User: How can an antibody grip a patch of helices and loops where arginines and acidic side chains sit among proline, tryptophan and other nonpolar groups? The target is a Methanothrix sp. TPR domain protein, a putative component of the TonB system.

Target sequence: MKKYKESHACLDEALRINPRHVSCWTIKGWAFNCQNKHKDALVYLDRAIELDPHYVDAWYQKHLALNDLNRKAEADVALAKARELGFKG

Starting Fv: VH: QVQLQQSGGGLVQPGGSMKIFCAASGFNFSIQFMDWVRQSPEKGLEWVAEILSKLLDYETYYAESVKGRFTITRDDSKSRMSLQMNSLRAEDTGIYYCSGEHNGESYWGQGTTVTVSS VL: DIQLTQTPLSLPVSLGDQASISCRSSQSLVDFDGNSFLHWYLQKPGQSPKLLIYKVSYRASGVPDRFSGSGSGTDFTLKISSVEAEDLGVYFCSQTNNRITFGGGTKLEIK

Predicted starting complex, target first:
Amino acid sequence: MKKYKESHACLDEALRINPRHVSCWTIKGWAFNCQNKHKDALVYLDRAIELDPHYVDAWYQKHLALNDLNRKAEADVALAKARELGFKG
Amino acid sequence: QVQLQQSGGGLVQPGGSMKIFCAASGFNFSIQFMDWVRQSPEKGLEWVAEILSKLLDYETYYAESVKGRFTITRDDSKSRMSLQMNSLRAEDTGIYYCSGEHNGESYWGQGTTVTVSS
Amino acid sequence: DIQLTQTPLSLPVSLGDQASISCRSSQSLVDFDGNSFLHWYLQKPGQSPKLLIYKVSYRASGVPDRFSGSGSGTDFTLKISSVEAEDLGVYFCSQTNNRITFGGGTKLEIK
Repeated sequence: MKKYKESHACLDEALRINPRHVSCWTIKGWAFNCQNKHKDALVYLDRAIELDPHYVDAWYQKHLALNDLNRKAEADVALAKARELGFKG
Repeated sequence: QVQLQQSGGGLVQPGGSMKIFCAASGFNFSIQFMDWVRQSPEKGLEWVAEILSKLLDYETYYAESVKGRFTITRDDSKSRMSLQMNSLRAEDTGIYYCSGEHNGESYWGQGTTVTVSS
Repeated sequence: DIQLTQTPLSLPVSLGDQASISCRSSQSLVDFDGNSFLHWYLQKPGQSPKLLIYKVSYRASGVPDRFSGSGSGTDFTLKISSVEAEDLGVYFCSQTNNRITFGGGTKLEIK
């Protein structure tokens, strides 16, 4: 519980230093997915994709969040995009 | 579809103040970072200021040359960004562009000329 | 601050020539994933800069494939395989790895 709060604080500080750090946006999305906060995850993952629409991990994490929100058609689109960009799974 | 429409600008005396605006459409403004970039013959393109999205508490950043004189703000409900420029100097003269990013690509407004003279 | 140095400052060409513009960064532009956020813009007279290439080598929407970008680390290149009249103007490199900085520009002009 407190582990995620400290991780988000570190990531937020990294983003203040470089707000275009696509990996940091994606890691925040991943962390929210691990917390089962899938709506929050999508907000960060959508920002990552706005910065770099070729970032495979952001699309895959978006797929996971959408699946858990029972938005299956959108989840399938996100997985297809991740696979087009080189995701093996 | 993405459009950044600028307004304001003009002639101002040294020491004066001016506010310029940038209105956005065709993308989700509330998650974007917004920037001001200026252009002059002497310095070329020079980043001026940035305002982050609500997710990063609307944090602001300024080039050293404008800190304490310029204030960047945004109103997400109107999809609008503003730059308040105080204590203007001759070296602030230039064309001011707003810019943002959408889907990996950057988008720029048409430019607003600010002239600080006499 | 990351400084970007462009060469040449002016590049006179004939229509149909190949053109090459260099951008050198004062620091490596490589993130954790090996990506460089190095971009290229064209500014035509009286217009705002328009994005041509982002992340070294991705062409922006509507940009013809005669434009290509390459490079890594500190050294980056924009190439135009066959210059057309609409390509004339000033080219800028820019980086967004750490804040935003711009190169000084390269003017592509007719001999």

Advisor: It has to cover nonpolar surface while finding partners for the polar groups it takes out of water. Every structure here is computed, and each gain or loss in binding is a model's judgement of the interface rather than a measurement. Numbering runs sequentially along each chain, with binder residues marked VH or VL.

User: What happens with VH p.Asp35Glu and VL p.Tyr58Trp?

Advisor: Predicted binding is about the same, so the starting design remains the current lead. The longer acid at VH 35 keeps the salt bridge to target Arg20, and VL Trp58 rests against target His54 as the tyrosine does.

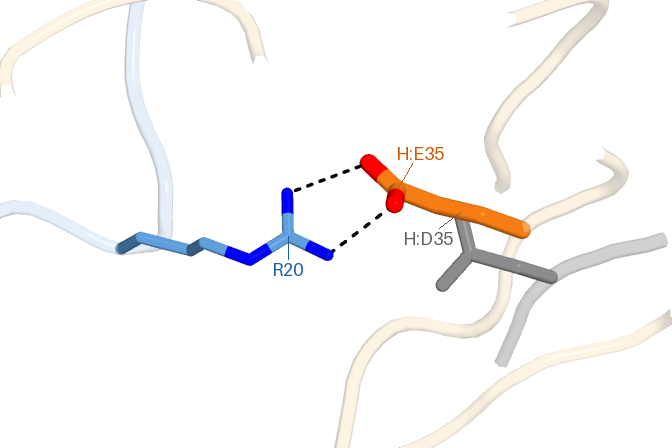
VH p.Asp35Glu beside target Arg20, with the old side chain gray, the new one orange and target residues blue. Each close-up shows one of several predicted models, with close polar atoms joined by dashes; the discussion ignores those that don't recur across predictions.

User: What about VH p.Gly104Tyr with VL p.Arg99Val?

Advisor: This design is predicted to bind more weakly and is set aside. In the current lead, VH Gly104 shares a backbone hydrogen bond with target Glu50, while VL Arg99 only grazes target Arg16, Ile17 and Pro19. The variant cannot be placed reliably, so contacts do not reveal which change hurts.

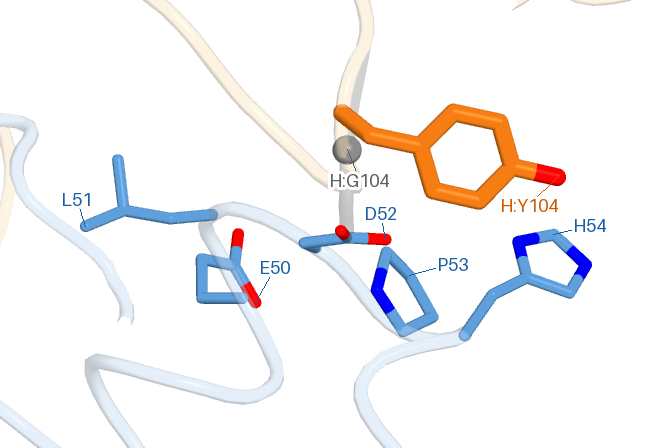
VH p.Gly104Tyr with target Glu50 through His54.

User: And VH p.Phe33Met?

Advisor: It is predicted to bind more tightly and becomes the current lead. In CDR-H1, the phenylalanine touches target Pro19, Trp25 and Arg47, and methionine keeps the proline and arginine contacts. A flexible nonpolar chain may fit there more easily than a rigid ring. Elsewhere, VL Asp31 gains a hydrogen bond to target His21, while VH Tyr61 loses one to target Arg16.

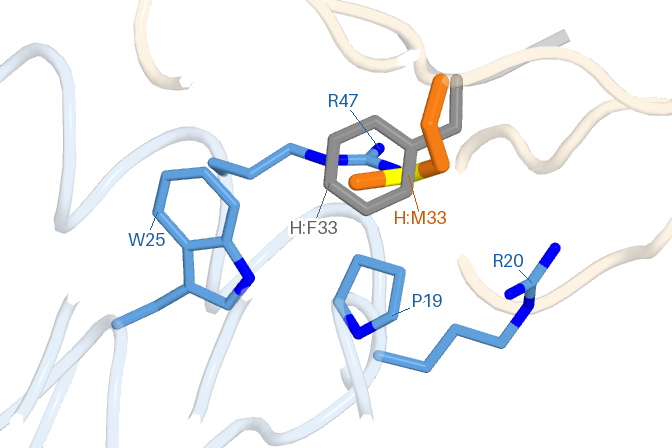
VH p.Phe33Met among target Pro19, Arg20, Trp25 and Arg47.

User: How does VL p.Phe37Asp fare?

Advisor: The prediction is weaker binding, so phenylalanine stays. Its ring lies against target His21, whereas aspartate hydrogen-bonds to target Asn18. That bond probably fails to repay the lost packing and the cost of stripping water from a charge.

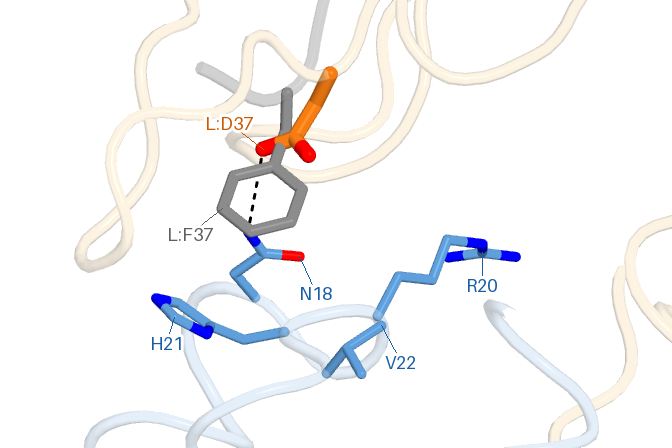
VL p.Phe37Asp near target Asn18, Arg20, His21 and Val22.

User: What does VH p.Met33Tyr do?

Advisor: The Fv is predicted to bind more weakly, and methionine is kept. Tyrosine retains target Pro19 but trades target Arg47 for packing and a hydrogen bond with target Arg20. VH Glu101 loses its salt bridge to that same Arg20, suggesting that tyrosine displaces a better partner.

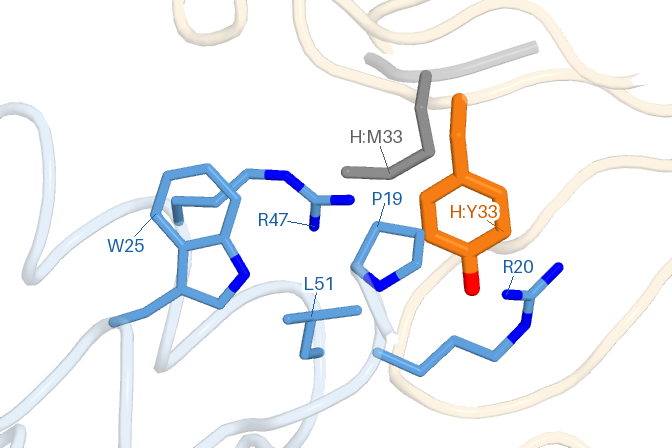
VH p.Met33Tyr with target Pro19, Arg20, Trp25, Arg47 and Leu51.

User: And VH p.Leu55Gln, in CDR-H2?

Advisor: Predicted binding tightens, making this the current lead. Both side chains lie against target Trp25, Val43 and Tyr44, so those contacts alone do not explain it. The benefit may come from elsewhere: VH Glu101 gains a salt bridge to target Arg47, and VH Ile31 reaches target Asp46.

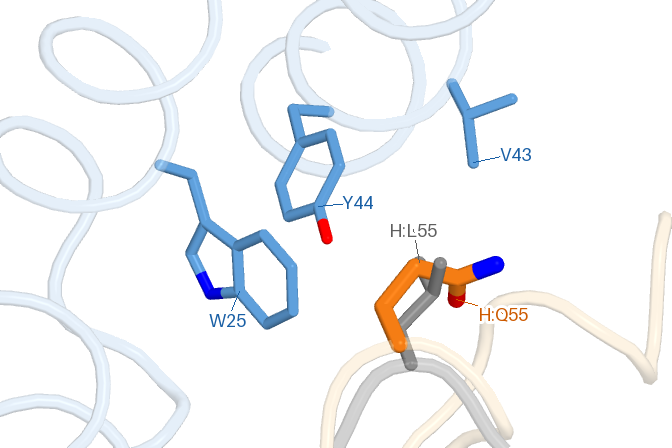
VH p.Leu55Gln beside target Trp25, Val43 and Tyr44.

User: What about VH p.Met33Asn?

Advisor: It is expected to bind more weakly and is dropped. In the current lead, methionine spans target Pro19, Trp25 and Arg47, while asparagine reaches only the proline. It seems too short and polar to fill the space.

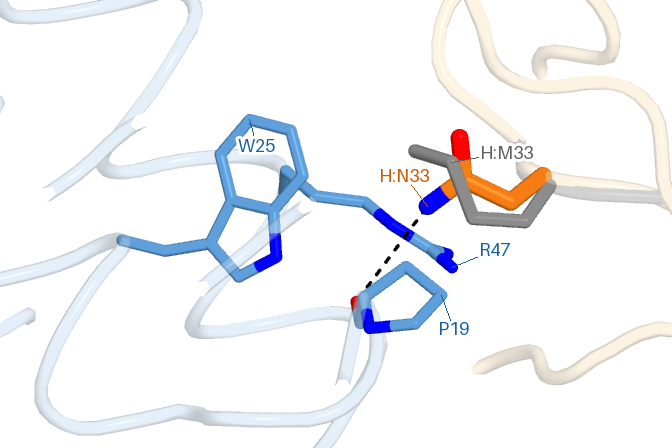
VH p.Met33Asn with target Pro19, Trp25 and Arg47.

User: What follows from VH p.Asn103Val plus VL p.Tyr54Asn?

Advisor: The pair is predicted to bind far more weakly, so neither is kept. VH Val103 retains the backbone-to-backbone bond with target Glu50 and touches target Pro53, but loses the other hydrogen bond to that glutamate. Framework position VL 54 also gives up its packing against target Asp52. Either loss could matter.

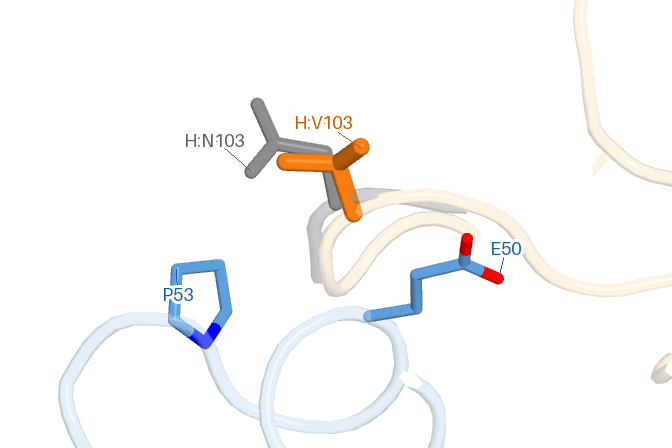
VH p.Asn103Val beside target Glu50 and Pro53.

User: And VL p.Arg99Ser alone?

Advisor: Much weaker binding is predicted, and arginine stays. In the current lead, this CDR-L3 residue hydrogen-bonds to the backbone of target Arg16 and pairs its own backbone with that of target Ile17. The serine variant has no trustworthy modelled placement, so an anchoring role for arginine is only an inference.

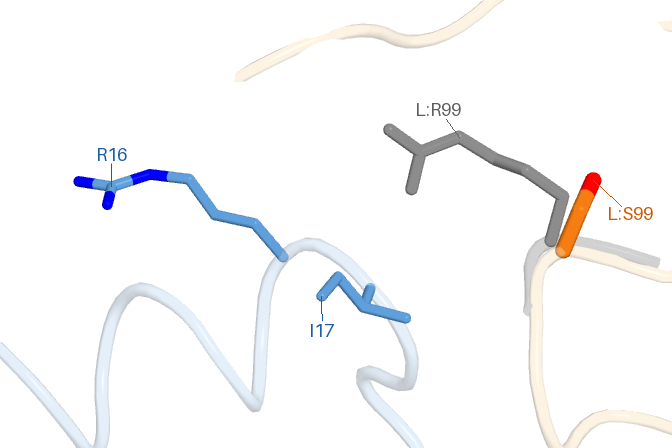
VL p.Arg99Ser near target Arg16 and Ile17.

User: How about VH p.Met33Trp with VL p.Asn97Leu?

Advisor: This design is predicted to bind far more weakly, leaving the current lead in place. VH Met33 sits against target Pro19, Trp25 and Arg47, while VL Asn97 just brushes target Ile17 and Asn18. Tryptophan may be too bulky, but the new arrangement is uncertain and the leucine could also contribute.

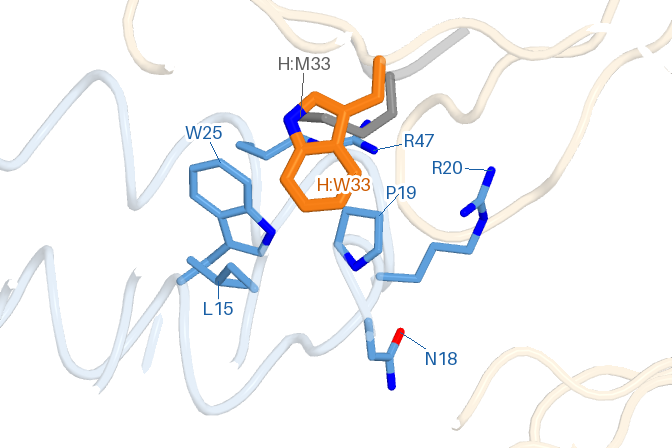
VH p.Met33Trp laid onto the earlier design's pose, with target residues including Pro19, Arg20, Trp25 and Arg47.

User: What do VH p.Leu52Arg and VH p.Asn103Leu do?

Advisor: Together they give a design predicted to bind more tightly, now the current lead. VH Arg52 keeps the contact with target Pro19 and adds a hydrogen bond to the backbone of target Arg16. VH Leu103 preserves the backbone's bonds to target Glu50 and adds nonpolar contact with target Pro53. Both additions are plausible gains, though their shares cannot be separated.

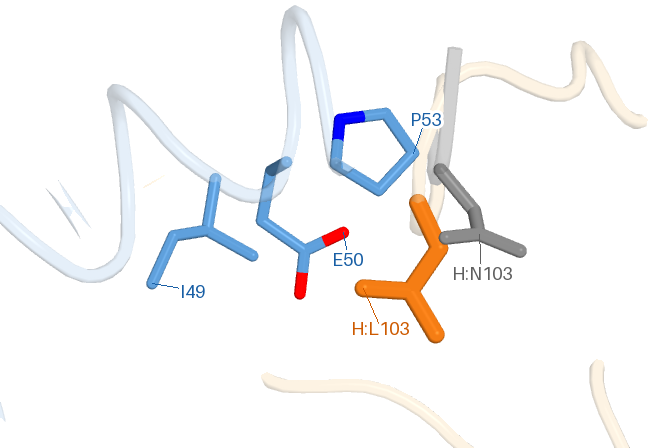
VH p.Asn103Leu beside target Ile49, Glu50 and Pro53.

User: And VH p.Gln32Ser with VH p.Gly104Ala?

Advisor: Tighter binding is predicted, and both join the current lead. Serine gives up the glutamine's hydrogen bonds to target Arg47 and Glu50, hardly reaching the arginine. Alanine keeps the glycine's backbone bond to target Glu50. The contacts leave the gain unexplained, although alanine might steady CDR-H3.

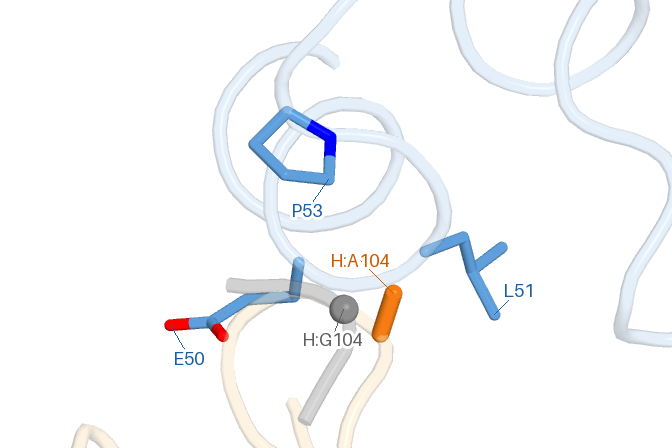
VH p.Gly104Ala near target Glu50, Leu51 and Pro53.

User: What if VH p.Met33Phe and VH p.Arg52Leu restore the starting residues?

Advisor: The result is predicted to bind more weakly, so the current lead stands. Methionine here touches only target Pro19, and phenylalanine adds target Arg20, Trp25 and Arg47. Leucine, however, loses the hydrogen bond to the backbone of target Arg16. Wider contact need not mean a better fit.

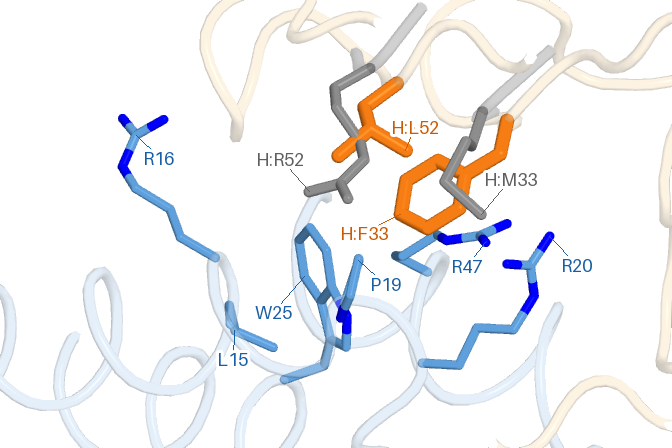
VH p.Met33Phe and VH p.Arg52Leu with target Leu15, Arg16, Pro19, Arg20, Trp25 and Arg47.

User: How do VL p.Phe32Tyr and VL p.Asp33Asn compare?

Advisor: Predicted binding is essentially unchanged, and neither is adopted. Tyrosine keeps the ring contact with target His21 and adds a hydrogen bond to it. Asparagine still bonds to that histidine but loses the aspartate's bonds to target Val22 and Ser23. The effects may cancel.

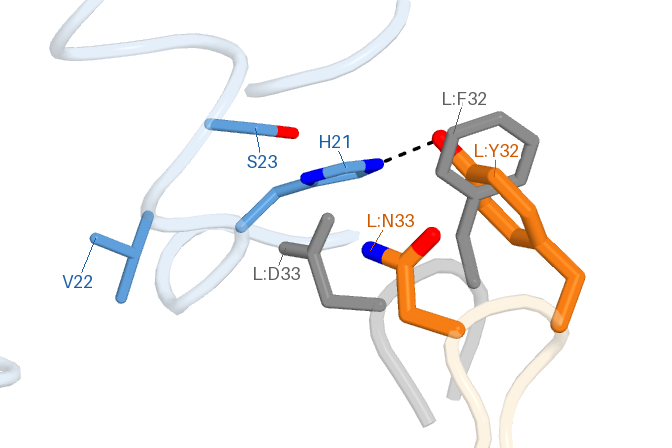
VL p.Asp33Asn and VL p.Phe32Tyr beside target His21, Val22 and Ser23.

User: What about VH p.Leu103Tyr and VH p.Ala104Ser?

Advisor: With these, the Fv is predicted to bind far more weakly, and both are discarded. Both positions lose their backbone hydrogen bonds to target Glu50. Tyrosine meets target Leu51 instead of the leucine's partners, target Ile49, Glu50 and Pro53, while serine touches the proline. The larger side chains may push the loop out of register.

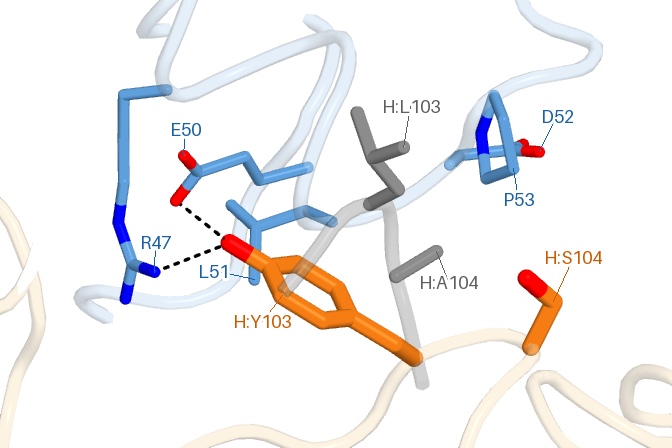
VH p.Leu103Tyr and VH p.Ala104Ser, the old binder laid onto the new pose, with target Arg47 and Glu50 through Pro53.

User: And VH p.Arg52Leu with VL p.Thr96Pro?

Advisor: Modelled binding is much weaker, so the current lead holds. Leucine keeps target Pro19 but again loses the bond to target Arg16. VL Pro96 retains the threonine's packing and backbone bond with target Arg20. The lost bond may matter, though proline could also strain CDR-L3.

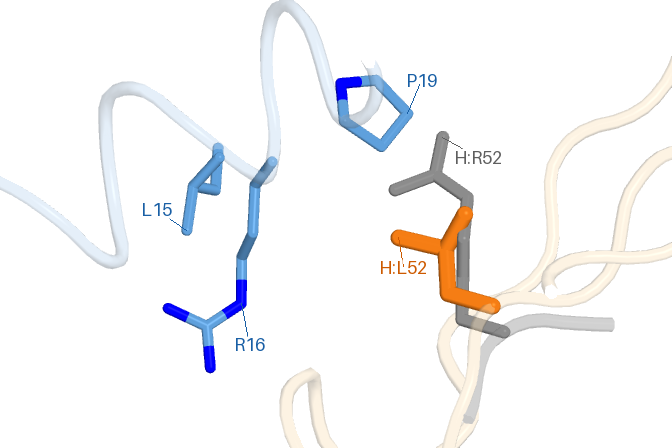
VH p.Arg52Leu near target Leu15, Arg16 and Pro19.

User: What happens with VH p.Asp57Asn and VL p.Asp31Leu?

Advisor: This design is predicted to bind far more weakly and is not kept. Neither residue at VH 57 makes a lasting target contact here. VL 31 trades a hydrogen bond to target Asn18 for packing against target His21, and nearby VL Asp33 loses bonds to target His21, Val22 and Ser23. Disruption of this polar network is a plausible cause, though the changes are not tested separately.

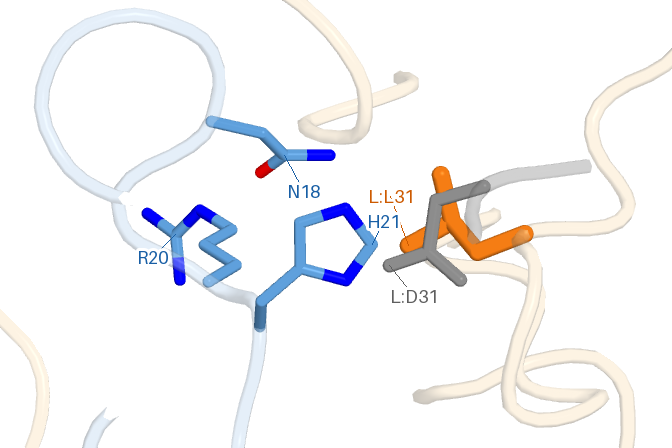
VL p.Asp31Leu beside target Asn18, Arg20 and His21.

User: Which design comes out best, and what does this target want?

Advisor: The best carries p.Gln32Ser, p.Phe33Met, p.Leu52Arg, p.Leu55Gln, p.Asn103Leu and p.Gly104Ala, all in VH. It is predicted to bind far more tightly than the start, with a confidently modelled interface.

Its sequence: VH: QVQLQQSGGGLVQPGGSMKIFCAASGFNFSISMMDWVRQSPEKGLEWVAEIRSKQLDYETYYAESVKGRFTITRDDSKSRMSLQMNSLRAEDTGIYYCSGEHLAESYWGQGTTVTVSS VL: DIQLTQTPLSLPVSLGDQASISCRSSQSLVDFDGNSFLHWYLQKPGQSPKLLIYKVSYRASGVPDRFSGSGSGTDFTLKISSVEAEDLGVYFCSQTNNRITFGGGTKLEIK

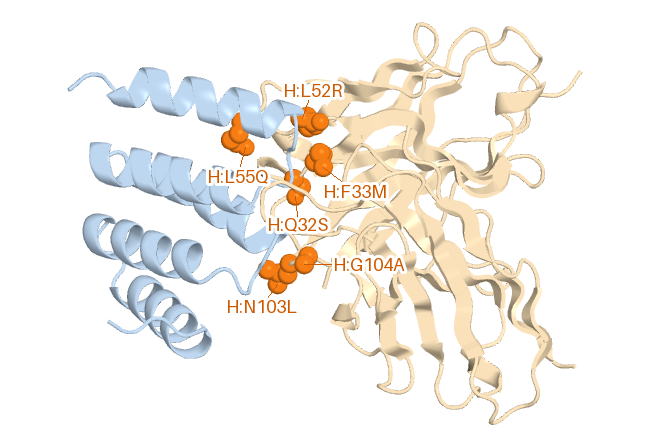
The whole final complex, target pale blue and binder pale orange, with side chains that differ from the start as orange spheres.

The predictions favor flexible, nonpolar methionine at VH 33 against target Pro19, and glutamine at VH 55 on target Trp25, Val43 and Tyr44. On evidence from paired changes, they also favor a small serine at VH 32, arginine at VH 52 reaching the backbone of target Arg16, and VH Leu103 and Ala104 holding their backbones against target Glu50.

Around these, VH Glu59 and Glu101 supply acidic partners for target Arg16 and Arg20. VL Phe32 and Phe37 provide aromatic packing, while VL Asp31 and Asp33 hydrogen-bond along the target stretch from Asn18 to Ser23.

The predictions disfavor aromatic rings or a short amide at VH 33, aspartate at VL 37, serine in place of VL Arg99, and combinations that pull the CDR-H3 backbone off target Glu50 or strip hydrogen bonds from CDR-L1 without replacing any.